# An antibody Fv against a Tat pathway signal protein from Brevundimonas

Target, Tat pathway signal protein from Brevundimonas: MDRRQMITGLWASSCLMAAAPAAYAGPKAEGGSSAGGQLRMALTNATVLRRTGRRGVMSVESTLDIADGALFERAKLSQPRLNAAFNEAIQLYASRMLPHAVPDLNAITATLQRATDCVLGRAGAKVLLGTVMVT

Starting antibody, heavy (H:) and light (L:) variable domains, each numbered sequentially: VH: EVKLLESGGGLVQPGGSLKLSCAASGFTVSKNWMNWVRQAPGKGLEWIGEIQPDRGYTNYTPSLKDKFIISRDNAKNTLYLQMIKVRSEDTALYYCVRGLGNLGIFDSWGQGTLVTVSA VL: QAVVTQESALTTSPGETVTLTCRSSTGAVTNGHFANWVQEKPDHLFTGLIGGAIFRVPGVPARFSGSLIGDKAALTITGAQTEDEAIYFCALDYNQHWVFGGGTKLTVL

Modelled complex:
Amino acid sequence: MDRRQMITGLWASSCLMAAAPAAYAGPKAEGGSSAGGQLRMALTNATVLRRTGRRGVMSVESTLDIADGALFERAKLSQPRLNAAFNEAIQLYASRMLPHAVPDLNAITATLQRATDCVLGRAGAKVLLGTVMVT
Amino acid sequence: EVKLLESGGGLVQPGGSLKLSCAASGFTVSKNWMNWVRQAPGKGLEWIGEIQPDRGYTNYTPSLKDKFIISRDNAKNTLYLQMIKVRSEDTALYYCVRGLGNLGIFDSWGQGTLVTVSA
Amino acid sequence: QAVVTQESALTTSPGETVTLTCRSSTGAVTNGHFANWVQEKPDHLFTGLIGGAIFRVPGVPARFSGSLIGDKAALTITGAQTEDEAIYFCALDYNQHWVFGGGTKLTVL
């Protein structure tokens, strides 16, 4: 068994490796206890195939709801990485949609939640879907 | 019928303080992104800050941080702007603005309340 | 601090299509700026038109549309009407704070 094959096993070990550096975000910020908040995520667009064979666009609106003040501040600083992960997740989802398929909101939420938890290195930032449209 | 009514403007001396109110009807203030925006005479718009739905986290234009405090009273469905140590450059119409939905769309505006800082 | 730049003035005629633009000093305008468009009519009557670059506020006439074109946000009025004569502001969100442009005065002759 090769060490490269173990790495490709995707045991959430890629998220664990990313989380290890983020473990040091654990030091409390000065002042300690800020309220949590909401973070608007960039509108994500992905190409889909329509029933006519024409290209369409799926647009996904979302927000992160974060109760923990320290996690909220970290999420704000991580917003470029979070947006990139959302783009990747939605583009991958869209590439696997069958033509004429209606977007599965539960599946979209779950994949965005996994991307969120991976970037932040922990749970605690809840994905709230807004509008999901295909045009 | 969303309505926003600002009040509490008036004449104030430099160094003084003033608290503006925005009475809201037709929606719940604590469930919406709420904003204060000002317009100085003959000038464009300047965003002052926001208070977020539910948890009430506040953000401000960085250069205006420490000059303003945004708060709300959920029982009165009212948004507030506390102005601290006002200066002549704070003379403006002050608007209460709703941020609709997750995208923070500035959909509904009050008619504004005038604050005049006398020299 | 970021600067948001708009045309200072544009002139159009009834029935024509006009496009207003909104540029960021920090680079291309993206979906992460949540471009907002607001109309000001006399006397200080403000109405939201578009948010999230493309989403029309309910009740706003269909002739108003928002888009991202090249590196800018754009507001297009397809078939301008005389009542569209107004000042149009855009706003861009920079990591939890909004910056307004200087506004475009649209004249409809």

Every structure and binding effect described here is a computational prediction; none has been measured in a laboratory.

## H:R55S

Honestly, the H:R55S mutant looks like a large step backward in the predictions, so the starting design remains the parent. H:R55 sits in CDR-H2, where it forms a salt bridge with target D65 and packs against G36 and A67. With serine there, the model no longer settles on a reliable complex. Serine is short and uncharged, so it probably cannot replace the attraction to D65.

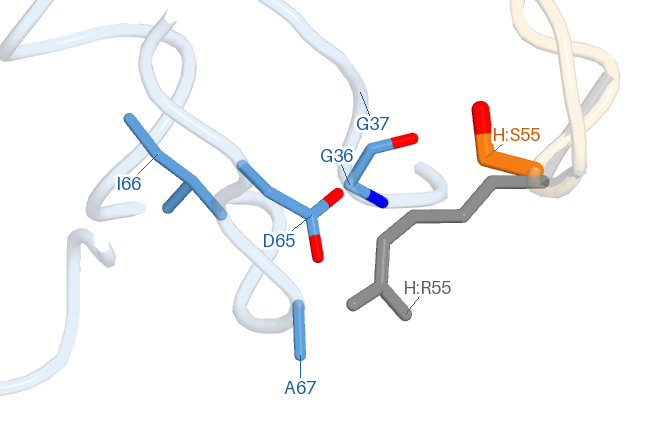
Close-up of H:R55S laid onto the earlier design's pose, with the old side chain in gray, the new one in orange and target residues including D65, G36 and A67 in blue. Each close-up shows one of several predicted models, with close polar atoms joined by dashes; only those that persist from model to model count as bonds in the text.

## H:N102A/L:F34Q

Once H:N102A/L:F34Q is in the sequence, affinity is predicted to be far higher, and this mutant becomes the parent. In CDR-H3, H:N102 packs on target E61 and T63; H:A102 rests on E61 and S62 instead. In CDR-L1, L:F34 packs on R40, M41 and A42, while L:Q34 hydrogen-bonds to the backbone of M41. The polar glutamine may suit that exposed backbone better than phenylalanine does, but the two substitutions arrive together and neither can claim the gain.

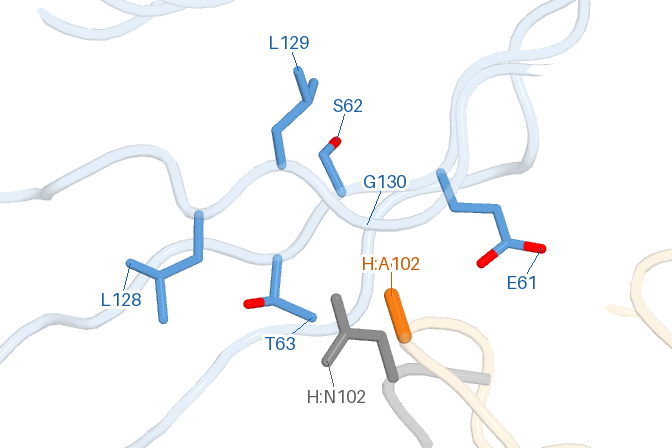
Close-up of H:N102A beside target residues E61, S62 and T63.

## H:A102L/L:G32S

Here, H:A102L/L:G32S renders the binder far less sticky toward the target, by prediction, and the parent stays. H:L102 still packs on E61 and adds a hydrogen bond from its own backbone to that residue, but contact with S62 goes. In CDR-L1, L:G32 and its serine replacement both only graze A42 and N83. These contacts do not explain so large a loss.

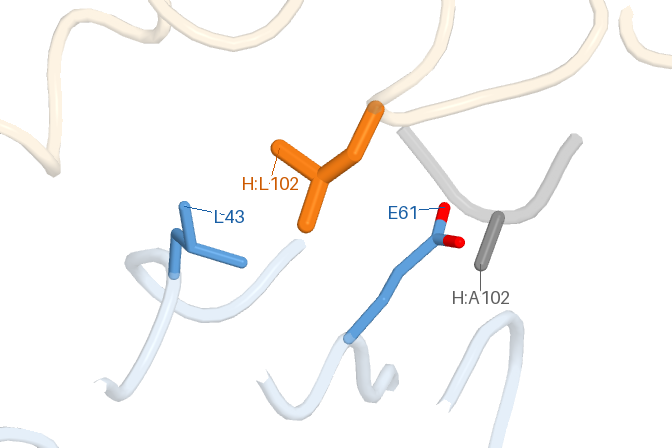
Close-up of H:A102L, with the old binder laid onto the new pose, beside target residues L43 and E61.

## L:D93N

The binder is altered by L:D93N, and its predicted grip on the target is thereby loosened; the parent is kept. L:D93, in CDR-L3, makes a salt bridge with target R40. Asparagine is similar in size but neutral, and it only brushes R40. Losing that charge pairing is a likely reason for the decline, although H:A102 also gives up its packing on E61 and S62.

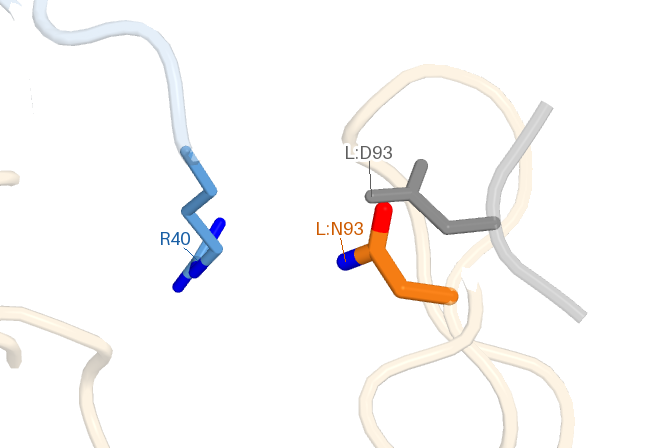
Close-up of L:D93N beside target residue R40.

## H:L103Y/H:I105A

Honestly, the H:L103Y/H:I105A mutant looks like an improvement in the predictions, and it becomes the parent. In CDR-H3, H:L103 packs on target L43 and E61. H:Y103 keeps both and adds M41, while its side chain hydrogen-bonds to the backbones of M41, A42, L43 and S62. Tyrosine offers an aromatic ring and a polar hydroxyl together, which probably suits this mixed surface. H:I105 makes no steady target contact before or after becoming alanine, but its share in the gain is not isolated.

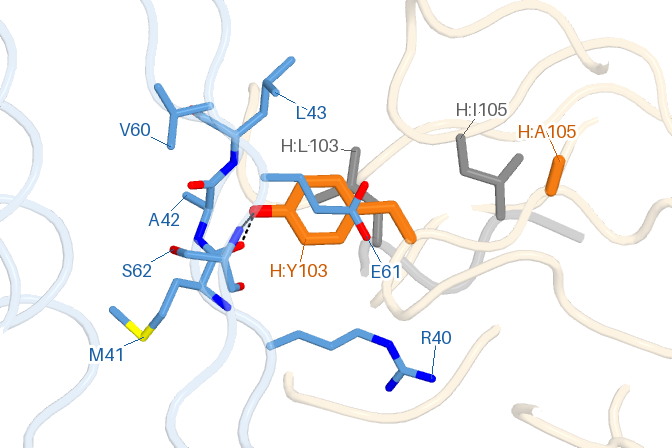
Close-up of H:L103Y and H:I105A beside target residues including M41, A42, L43, E61 and S62.

## L:D93N, in the new parent

Once L:D93N is in this sequence, affinity is predicted to be higher, and the mutant becomes the parent. The same substitution does worse in the earlier parent, where L:D93 holds a salt bridge with R40. With H:Y103 and H:A105 in place, L:D93 merely grazes R40, so there is no such bridge to lose. L:N93 grazes it too, and nearby L:W98 stops packing on R40. The contacts show why the substitution might cost less here, but not why it helps.

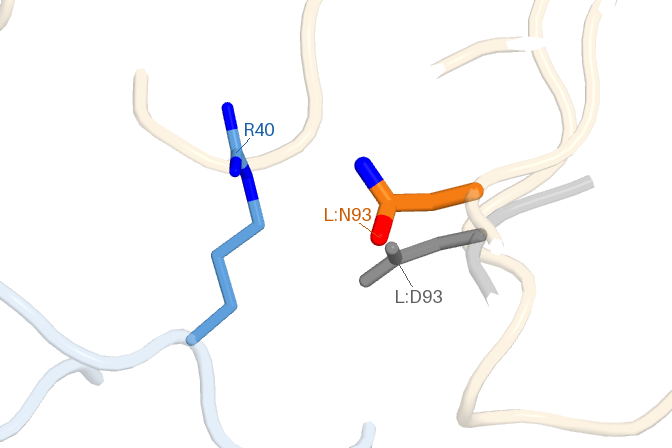
Close-up of L:D93N in the later parent, beside target residue R40.

## H:Q52K/H:Y103L

Here, H:Q52K/H:Y103L renders the binder far less sticky toward the target, by prediction, and the parent stays. In CDR-H2, H:Q52 packs on Q38 and hydrogen-bonds to its backbone; in CDR-H3, H:Y103 grips M41, A42, L43, E61 and S62. With both replaced, no dependable complex is modelled. Leucine cannot make tyrosine's side-chain hydrogen bonds, a plausible part of the loss, but the lysine may be just as damaging.

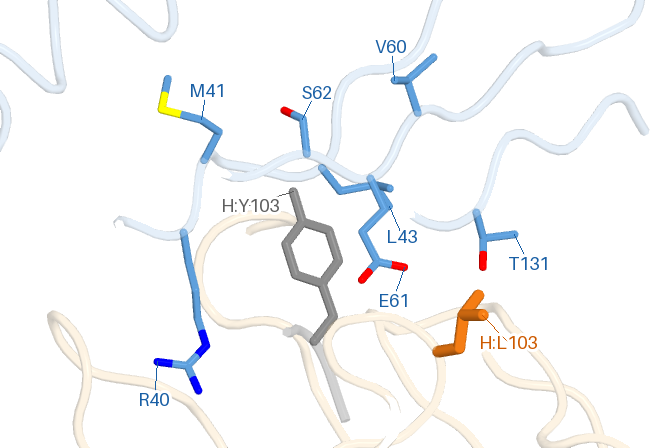
Close-up of H:Y103L laid onto the earlier design's pose, beside target residues including M41, L43, E61 and S62.

## H:P53T/H:A102H

The binder is altered by H:P53T/H:A102H, and its predicted grip on the target is thereby loosened; the parent is kept. H:P53, in CDR-H2, only grazes Q38, and H:T53 loses even that. H:A102 hydrogen-bonds through its backbone to R40 and E61. H:H102 keeps only the E61 bond while packing on E61, T63 and L128. The larger side chain gains contacts of its own, yet H:Q52 loses its bond to the backbone of Q38 and H:R55 leaves A67. The bulk at 102 may disturb its neighbors.

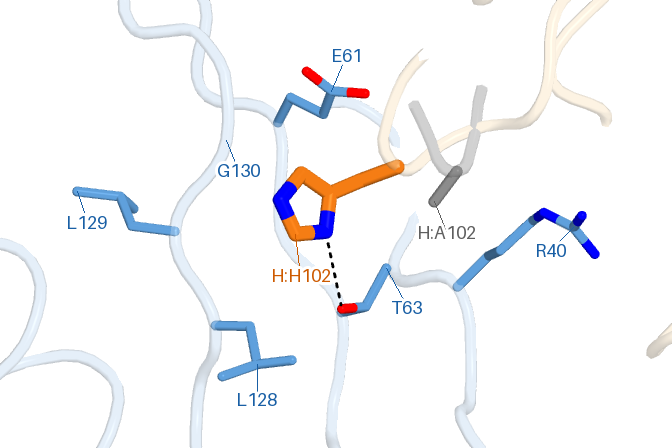
Close-up of H:A102H beside target residues including R40, E61, T63 and L128.

## H:E50Y/H:Y103M

Honestly, the H:E50Y/H:Y103M mutant looks like a large step backward in the predictions, and the parent stays. H:E50, in CDR-H2, forms a salt bridge with R40, while H:Y103 packs on M41, L43 and E61 and bonds to nearby backbone. After the double substitution the modelled pose is unreliable. Tyrosine at 50 lacks the negative charge that pairs with R40, which is one likely cause; methionine at 103 may be another.

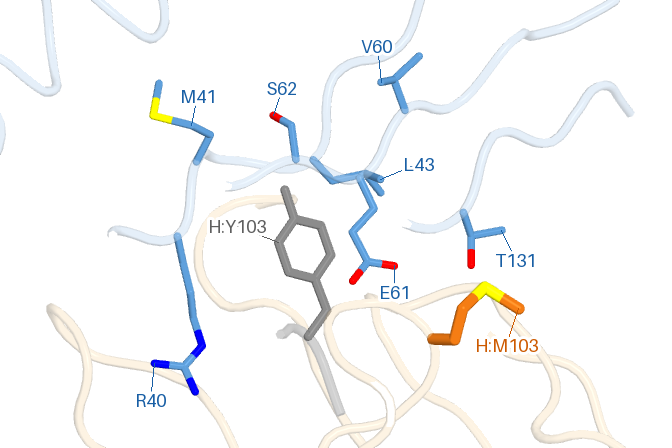
Close-up of H:Y103M laid onto the earlier design's pose, beside target residues including M41, L43, E61 and S62.

## H:Y103W

Once H:Y103W is in the sequence, affinity is predicted to be far lower, so the parent is unchanged. This substitution stands alone, so the loss belongs to position 103. H:Y103 bonds to the backbones of M41, A42 and S62; H:W103 keeps only the M41 bond. It packs on E61, S62 and T63 but leaves M41 and L43. L:Q34 also loses its bond to M41. Tryptophan is aromatic but larger, and has no hydroxyl, so an aromatic ring alone does not seem to be enough.

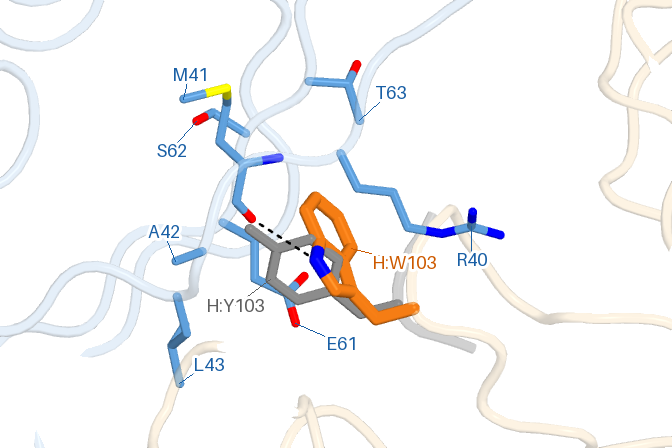
Close-up of H:Y103W beside target residues including M41, A42, L43, E61, S62 and T63.

## H:Y57L/L:Q34M

Here, H:Y57L/L:Q34M renders the binder less sticky toward the target, by prediction, and the parent stays. In CDR-H2, H:Y57 packs on G36, G37 and F72; H:L57 keeps G37 and F72. In CDR-L1, L:Q34 bonds to the backbone of M41, whereas L:M34 packs on R40. Methionine's side chain cannot make glutamine's hydrogen bond, a probable cost, though the leucine may contribute as well. H:Y103 also loses its packing on M41 and its bond to A42.

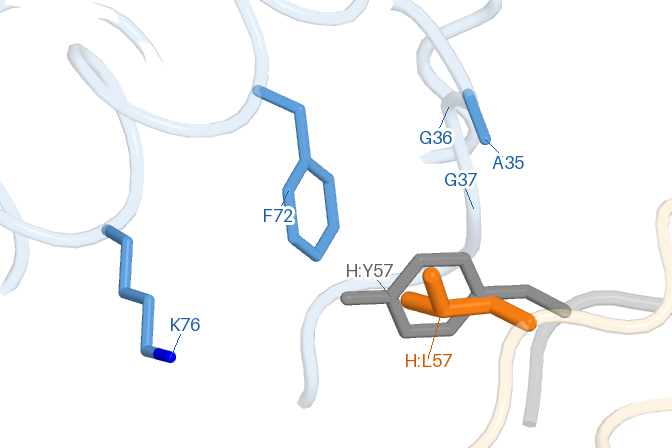
Close-up of H:Y57L beside target residues including G36, G37 and F72.

## L:G32Y/L:G52D

The binder is altered by L:G32Y/L:G52D, and its predicted grip on the target is thereby greatly loosened; the parent is kept. Both glycines barely meet the target: L:G32 grazes A42 and L:G52 grazes L43. L:Y32 packs on A42 and N83, and L:D52 packs on L43. The new contacts do not pay off. L:D52 brings a negative charge near the negative E61, a likely penalty, and H:Y103 loses its hold on M41.

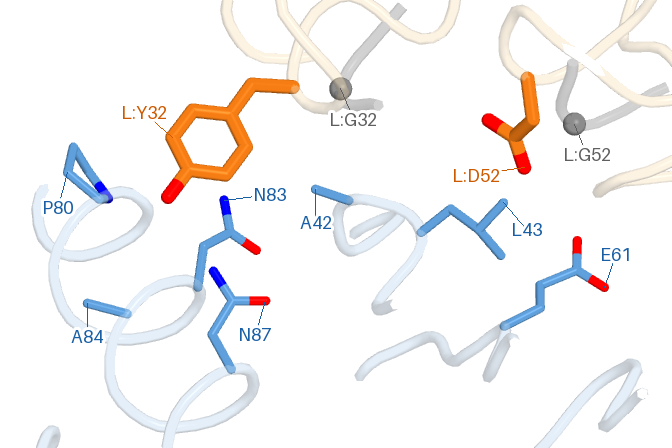
Close-up of L:G32Y and L:G52D beside target residues including A42, L43, E61 and N83.

## H:R55K/H:N59G

Honestly, the H:R55K/H:N59G mutant looks like a large step backward in the predictions, and the parent stays. H:R55 again pairs with D65 and packs on A67, while H:N59, also in CDR-H2, only grazes R40. The double mutant has no trustworthy modelled pose. Lysine keeps the positive charge, so charge alone may not be enough at 55, but H:N59G clouds that reading.

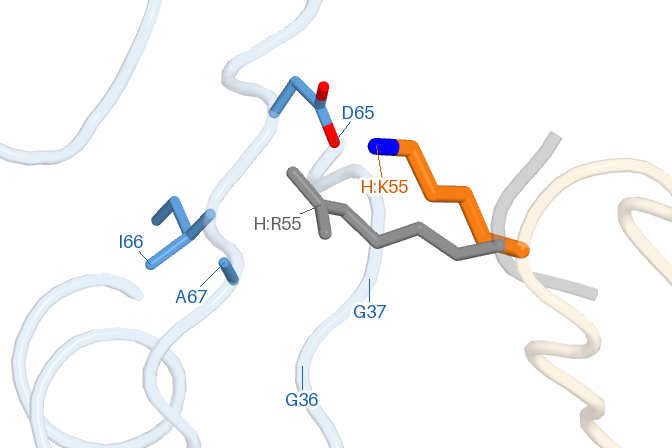
Close-up of H:R55K laid onto the earlier design's pose, beside target residues including G36, D65 and A67.

## H:A102S/H:Y103L

Once H:A102S/H:Y103L is in the sequence, affinity is predicted to be lower, and the parent stays. H:S102 keeps the backbone bonds to R40 and E61 and adds a side-chain bond to E61. H:L103 still packs on L43 and E61 but loses M41 and every hydrogen bond made by the tyrosine. Those lost polar contacts probably outweigh the serine's gain, though the pair is not separated.

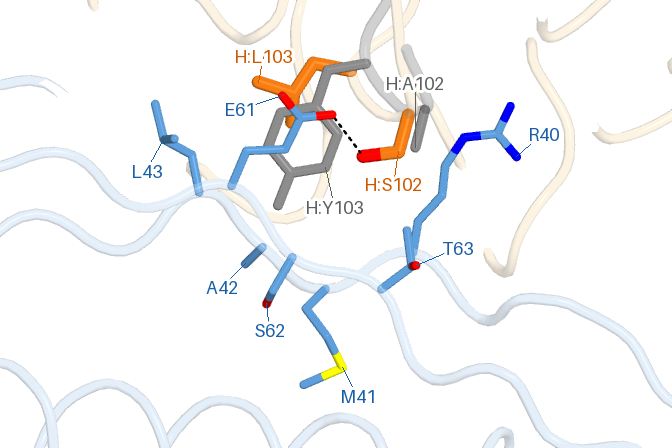
Close-up of H:A102S and H:Y103L beside target residues including R40, M41, L43, E61 and S62.

## H:P53Q/H:R55W

Here, H:P53Q/H:R55W renders the binder far less sticky toward the target, by prediction, and the parent stays. H:P53 only touches Q38 lightly, while H:R55 holds D65 and A67. The modelled complex becomes uncertain. Tryptophan is large but uncharged, so it cannot replace the salt bridge to D65, the likelier source of trouble.

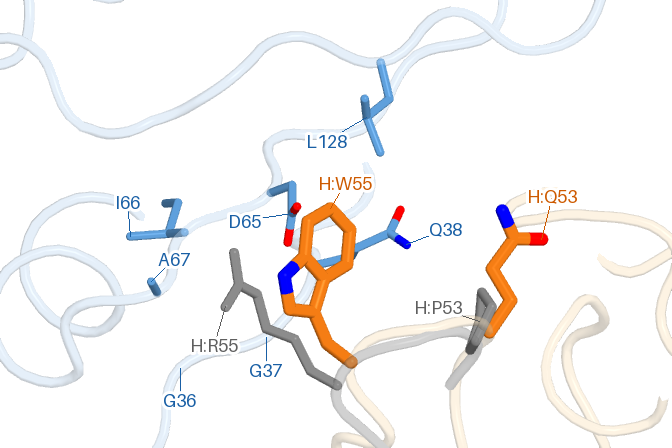
Close-up of H:P53Q and H:R55W laid onto the earlier design's pose, beside target residues including Q38, D65 and A67.

## H:P53Y/L:N31W

The binder is altered by H:P53Y/L:N31W, and its predicted grip on the target is thereby greatly loosened; the parent is kept. L:N31, in CDR-L1, packs on L43 and shares a backbone-to-backbone hydrogen bond with it. H:P53 makes only light contact with Q38. With two bulky aromatics instead, no convincing pose emerges. Crowding is a reasonable suspicion, but which residue causes it is unclear.

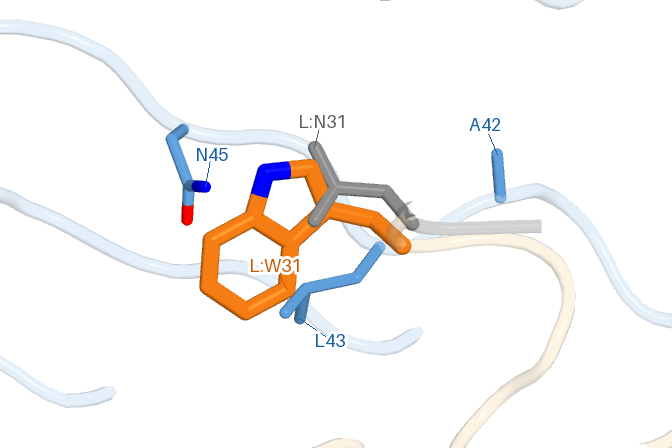
Close-up of L:N31W laid onto the earlier design's pose, beside target residues A42, L43 and N45.

## H:A102S/L:F55N

Honestly, the H:A102S/L:F55N mutant looks like a large step backward in the predictions, and the parent stays. L:F55, in CDR-L2, packs on L43, S59, E61, T131 and M133. L:N55 retains only T131 and gains a hydrogen bond to E61. H:S102 keeps its backbone bond to R40 but loses the one to E61. The small polar asparagine probably cannot replace phenylalanine's broad nonpolar contact, although the serine may add to the damage.

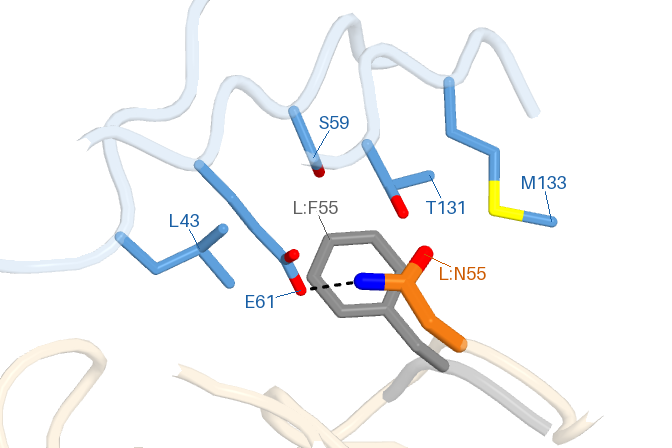
Close-up of L:F55N beside target residues L43, S59, E61, T131 and M133.

## The best design

The best design overall is the parent that emerges from the second L:D93N test. It carries H:N102A, H:L103Y, H:I105A, L:F34Q and L:D93N, and is predicted to bind far better than the starting antibody.

Final antibody, heavy and light variable domains: VH: EVKLLESGGGLVQPGGSLKLSCAASGFTVSKNWMNWVRQAPGKGLEWIGEIQPDRGYTNYTPSLKDKFIISRDNAKNTLYLQMIKVRSEDTALYYCVRGLGAYGAFDSWGQGTLVTVSA VL: QAVVTQESALTTSPGETVTLTCRSSTGAVTNGHQANWVQEKPDHLFTGLIGGAIFRVPGVPARFSGSLIGDKAALTITGAQTEDEAIYFCALNYNQHWVFGGGTKLTVL

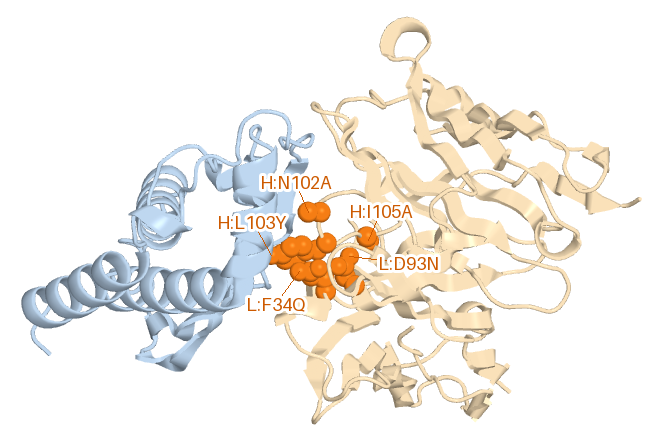
The whole final complex, with the target in pale blue, the binder in pale orange and the side chains that differ from the start as orange spheres.

## What this target wants from a binder

The predictions favor arginine at H:55, facing D65. Serine alone fails there, and lysine and tryptophan fail in pairs. They also favor tyrosine at H:103, against the M41–L43 loop and E61–S62: tryptophan alone does far worse, and leucine and methionine lose in combinations. What seems to matter is a ring that also carries a polar group.

At H:102, beside R40 and E61, small alanine is the safest choice; leucine, histidine and serine all lose, though always with a partner. Glutamine at L:34 suits the M41 backbone, and a broad nonpolar side chain at L:55 suits L43 and M133, both with the same caution about paired substitutions. A negative charge at H:50 is a sensible match for R40, but at L:93 its value depends on the surrounding sequence.

The predictions advise against giving up the charge facing D65, adding negative charge near E61, or putting bulk at lightly touching positions such as L:32 and H:53. New contacts alone are a poor guide: several losing mutants gain some while disturbing better ones nearby.